User: An isoleucine on a helix, one turn from a pair of acidic residues, marks this site on Immunity protein 70 from Microbacteriaceae. How does my nanobody meet it?

Target: MPSFRVGPISYTVGRADFLGSFFDTITVRLEDGSRGSRYPILASFYTAGELSSATAAIARDELRDVVDALSAFLPTDVVWDADDSTRRPPWGDEIAPSILTLADYHVTADGRRLHEVLDTALDASVRVQRPLRIA

Starting nanobody: QVKLEESGGGLVQAGGSLRLSCAASGRIFNILLMGWFRQTPGKERELVAAIIIIIGRTHYADSVKGRFTISRDNAKSTVYLQMNSLKPEDTAVYYCAAFLDGSSLAYWGPGTQVTVSS

Reply: That is target Ile58, touched by binder Leu33 and His59, numbering sequentially along each chain. CDR1 and CDR2 also cover target Pro40 and Ile41, while CDR3 reaches target Ser44 and the stretch from Glu50 to Thr55. Every structure and binding effect here is computed rather than measured.

User: If we make Ile52→Ser + Phe99→Leu in the binder, do we lose affinity?

Reply: Yes, predicted affinity falls sharply. In the parent sequence, meaning the best design so far, Ile52 rests on target Pro40 and Ile41, and Phe99 on target Ala54 and Thr55. The mutant cannot be placed reliably. Shrinking both side chains may remove too much hydrophobic contact.

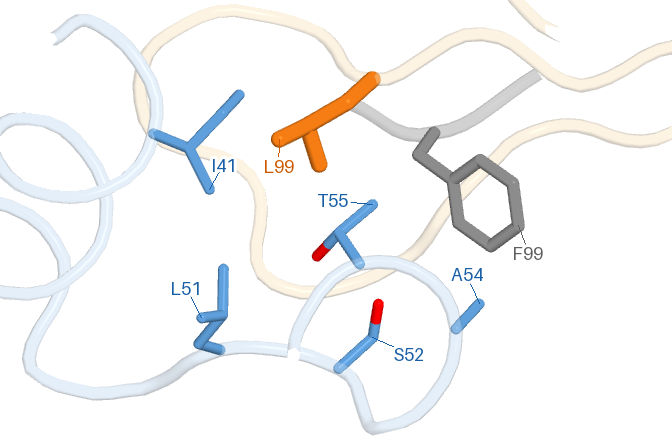
Phe99→Leu near target Ala54 and Thr55, with the old side chain gray, the new one orange and target residues blue. In every panel, a dashed line is a polar contact in that particular model; the discussion ignores those that don't recur across predictions.

User: I'm deciding whether to order Leu32→Val + Ser104→Asp. Does it bind better or worse?

Reply: Worse; predicted binding drops. Leu32 covers target Pro40 and Ile41, whereas Val32 only grazes Ile41. Ser104's backbone hydrogen bond to target Glu50 gives way to a carboxylate near that acid, and binder Asp101 loses its bond to target Ser44. Poorer packing and charge repulsion could both contribute.

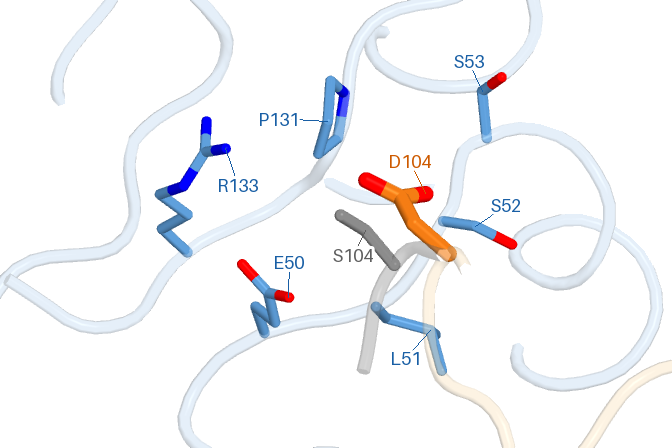
Ser104→Asp beside target Glu50, Ser52 and Pro131.

User: Does Ser103→Val compromise binding?

Reply: No, it is predicted to roughly match the parent sequence, and is not carried forward. Ser103 only brushes target Glu50, and valine finds no lasting partner. Neighbouring binder Ser104 loses its contacts, which suggests they are dispensable here.

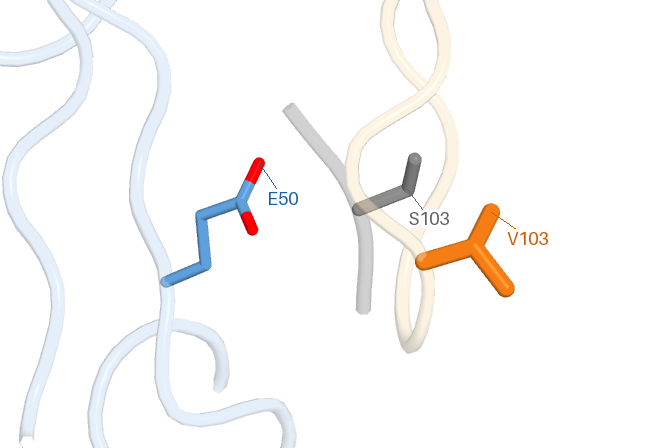
Ser103→Val with target Glu50.

User: Is the Arg57→Met + Phe99→Gln mutant a stronger binder or a weaker one?

Reply: A much weaker one, by prediction. Arg57 in CDR2 forms a salt bridge with target Glu62 and a hydrogen bond to the backbone of target Arg38. Methionine can make neither, and glutamine removes the aromatic ring lying against target Ala54 and Thr55. No dependable bound arrangement emerges, and either replacement could be responsible.

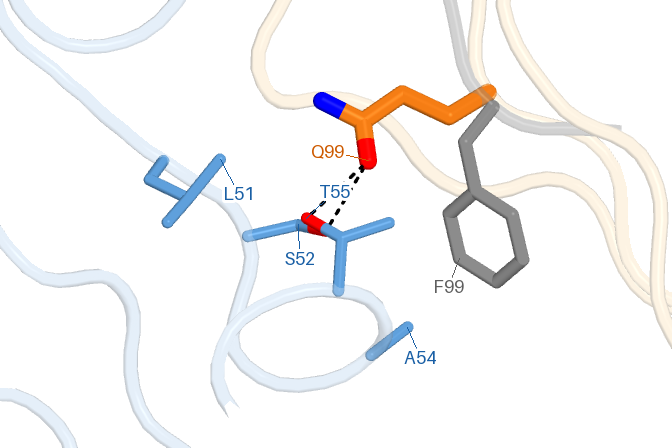
Phe99→Gln near target Ser52, Ala54 and Thr55.

User: Predict the effect of Ile54→Leu on complex formation.

Reply: It is predicted to leave complex formation essentially unaffected, so the parent sequence stays. Neither isomer makes a consistent target contact from this CDR2 position, which probably explains the tolerance.

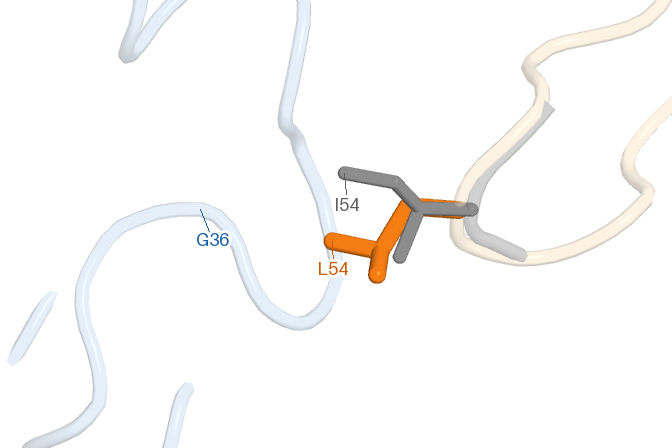
Ile54→Leu with target Gly36.

User: If we make Arg57→Lys + Phe99→Leu, do we lose affinity?

Reply: Yes, computed affinity falls steeply, and the mutant's position on the target is uncertain. Lysine keeps the charge that pairs with target Glu62, but has less reach and fewer hydrogen bond donors than arginine. Leucine offers target Ala54 and Thr55 less surface than phenylalanine. Both mutants containing Leu99 fare badly, though neither isolates it.

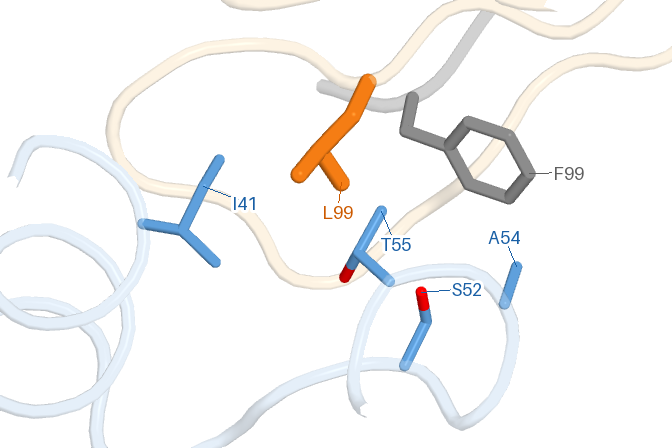
Phe99→Leu with target Ile41, Ala54 and Thr55.

User: Should I expect Arg57→Met + Asp101→Glu to bind better or worse?

Reply: Far worse; predicted binding drops heavily. Methionine gives up the salt bridge to target Glu62, while the longer glutamate may misplace the carboxylate that bonds to target Ser44. These are inferences from the old contacts, because the modelled complex is too uncertain to read.

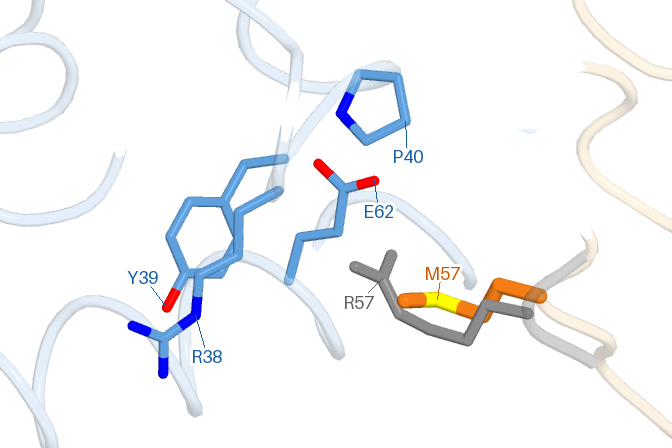
Arg57→Met near target Arg38, Pro40 and Glu62.

User: Does Leu32→Pro compromise binding relative to the parent sequence?

Reply: Yes, predicted binding suffers. Proline loses leucine's hold on target Pro40 and Ile41. CDR2 also loses contacts with that patch, along with Arg57's salt bridge to target Glu62. New contacts elsewhere, including binder Ala50 against target Ile58, do not compensate. Proline's constrained backbone may reshape CDR1 and shift how the nanobody sits.

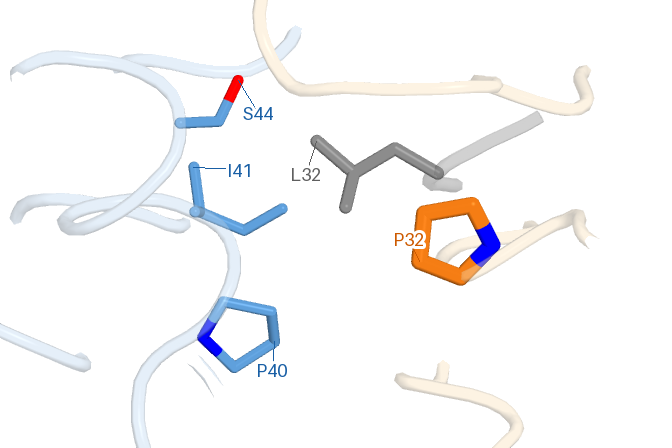
Leu32→Pro beside target Pro40, Ile41 and Ser44.

User: Which better describes the Ser104→Tyr mutant, stronger or weaker?

Reply: Neither; it is expected to bind about equally, and is not kept. Tyrosine lies across target Glu50, Leu51, Ser52 and Pro131 and hydrogen bonds to target Arg133, but the backbone bond to Glu50 disappears. There seems to be room for a ring here, with little net reward.

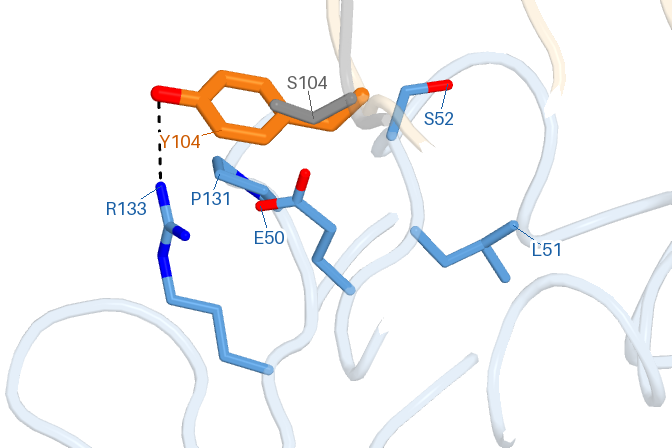
Ser104→Tyr among target Glu50, Pro131 and Arg133.

User: What does Phe99→Gln + Ser104→His do to complex formation?

Reply: Complex formation is predicted to be strongly disfavoured. Gln99 trades packing against target Ala54 and Thr55 for a hydrogen bond to target Ser52. His104 still bonds to target Glu50 but leaves Ser52 and Pro131, and binder Gly102 loses its backbone bond to target Ser44. The new polar contacts apparently cannot repay those losses.

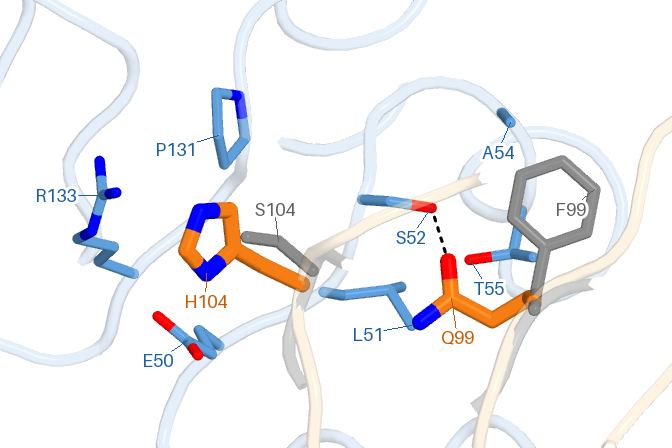
Phe99→Gln and Ser104→His with target Glu50, Ser52, Ala54 and Thr55.

User: If we make Ile54→Leu + Ile55→Thr, do we lose affinity?

Reply: No, we gain predicted affinity, and this mutant becomes the parent sequence. Leu54 now meets target Ser37, while Thr55 keeps the contact with target Pro40 and adds Arg38. Binder Ala50 and Ile52 settle against target Ile58, and Arg57 leaves target Arg38 and Glu62 for a salt bridge with Asp65. Since Ile54→Leu alone is neutral, the threonine seems to matter, by itself or with leucine. A smaller, more polar side chain may let CDR2 sit more comfortably against this target loop.

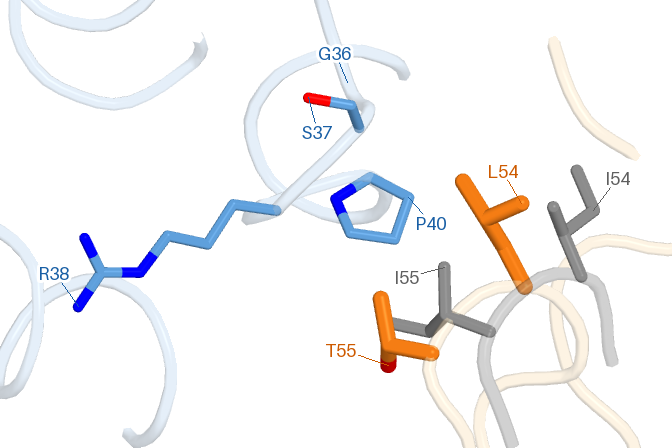
Ile54→Leu and Ile55→Thr beside target Ser37, Arg38 and Pro40.

User: I'm considering His59→Val + Asp101→Leu. Does it bind better or worse than the new parent sequence?

Reply: Worse; modelled binding drops greatly. His59 touches target Ala57 and Ile58 and hydrogen bonds to Asp61. Valine stays against Ile58 and Asp61 but cannot make that bond. Leu101 likewise only skims target Ser44, to which aspartate bonds. Leaving polar target groups facing hydrocarbon is a likely cost, though the two effects cannot be separated.

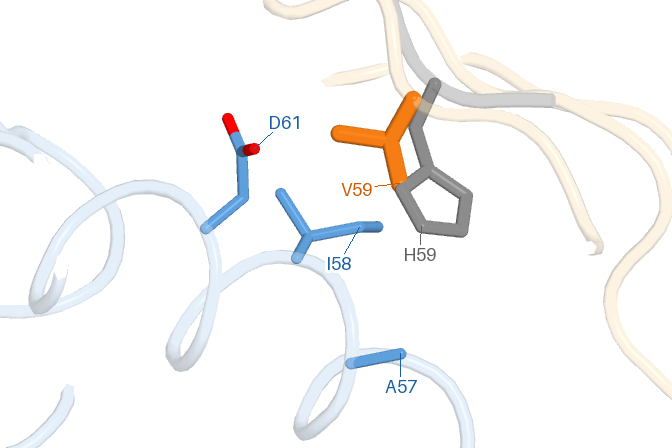
His59→Val with target Ala57, Ile58 and Asp61.

User: Does Ala50→Ser + Gly102→Arg compromise binding?

Reply: Yes, severely, according to the prediction. Ala50 sits against target Ile58, which serine hardly reaches. Arg102 keeps glycine's backbone bond to target Ser44 and adds contact with Thr47. These modest changes do not explain so large a drop. A hydroxyl may be unwelcome beside Ile58, or CDR3 may need glycine's flexibility.

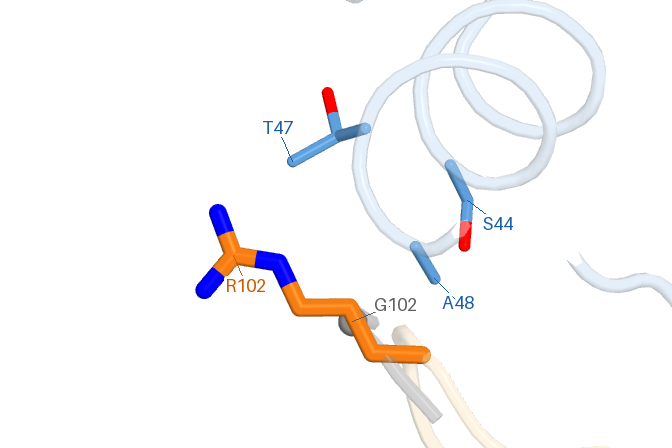
Gly102→Arg near target Ser44, Thr47 and Ala48.

User: Is the Leu105→Phe mutant a stronger binder or a weaker one?

Reply: A stronger binder in the prediction, and it becomes the parent sequence. Neither side chain touches the target consistently. Binder Leu33 actually loses target Thr55, Phe99 loses target Ala54, and Asp101 loses its bond to target Ser44, so the contacts do not explain the gain. The ring might help support the shape of CDR3.

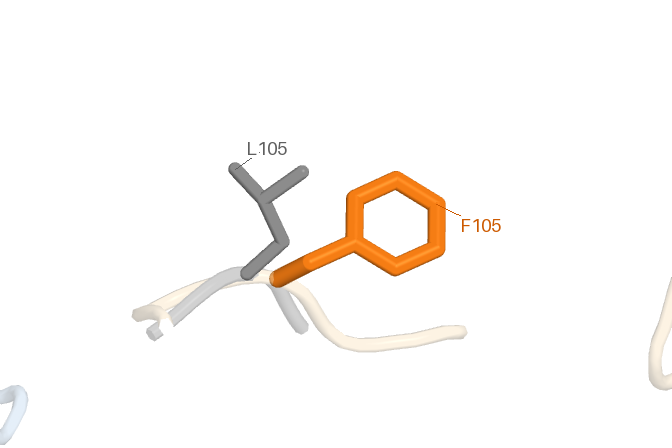
Leu105→Phe, with no target residue close enough to be drawn.

User: Predict the outcome of Phe99→Asn + Ser103→Val on complex formation.

Reply: Complex formation is predicted to be favoured, and both replacements are kept. Asn99 hydrogen bonds to target Thr55, which phenylalanine merely leans on. Where Ser103 only brushes target Glu50, Val103 rests against it, and its backbone bonds to target Ser52 and Thr55. Binder Phe105 now reaches target Ala54, although binder Gly102 and Ser104 lose their hydrogen bonds. Ser103→Val is neutral in the starting sequence, so the gain probably depends on Asn99 or on the replacements already adopted. A smaller residue at 99 may let the CDR3 backbone approach the target.

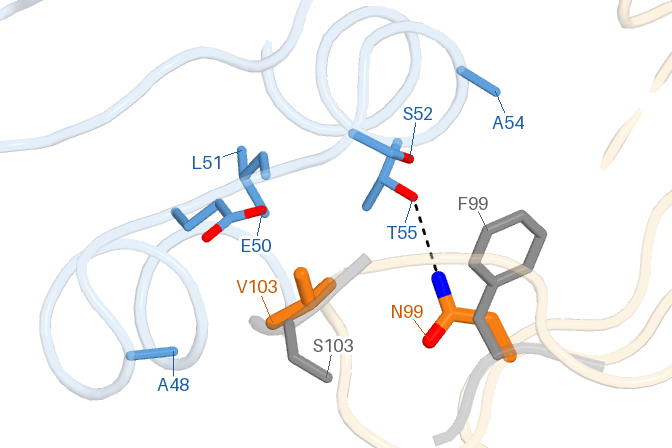
Phe99→Asn and Ser103→Val with target Glu50, Ser52 and Thr55.

User: Which design is best overall, and what does this target want from a binder?

Reply: The best carries Ile54→Leu + Ile55→Thr + Phe99→Asn + Ser103→Val + Leu105→Phe. It is predicted to bind far better than the start, with a confidently modelled interface.

Final nanobody: QVKLEESGGGLVQAGGSLRLSCAASGRIFNILLMGWFRQTPGKERELVAAIIILTGRTHYADSVKGRFTISRDNAKSTVYLQMNSLKPEDTAVYYCAANLDGVSFAYWGPGTQVTVSS

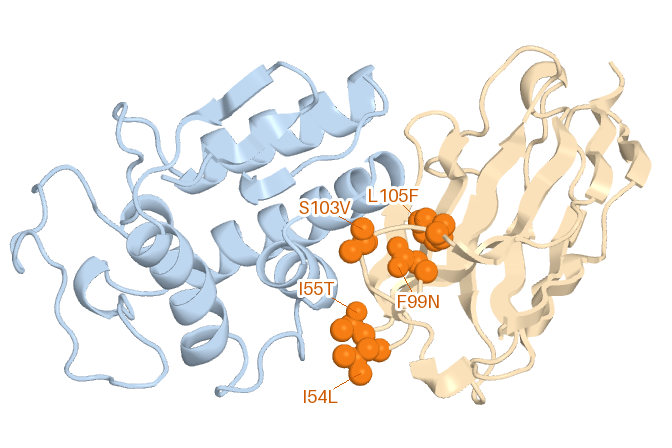
The whole final complex, with the target pale blue, the binder pale orange and the side chains that differ from the start as orange spheres.

The predictions favour a nonpolar centre over target Ile41, Ala54 and Ile58, supplied by binder Leu33, Ala50, Ile52 and Phe105 together with framework Phe37 and Leu47. Beside it, the target's acids suit polar partners: binder Arg57 for Asp65 and binder His59 for Asp61. Binder Leu54 and the small, polar Thr55 fit the target loop at Ser37 and Arg38. In CDR3, the favoured combination has Asn99 bonding to target Thr55 and the backbone of Val103 pairing with target Ser52.

They argue against proline at binder position 32. With less certainty, because these replacements come in pairs, they also disfavour serine at 50 or 52, replacing Arg57, Gly102 or the polar pair His59 and Asp101, and an acid at 104 beside target Glu50. Leucine and glutamine at 99 appear only in mutants predicted to be much weaker, so that position seems to depend on the exact side chain and its neighbours.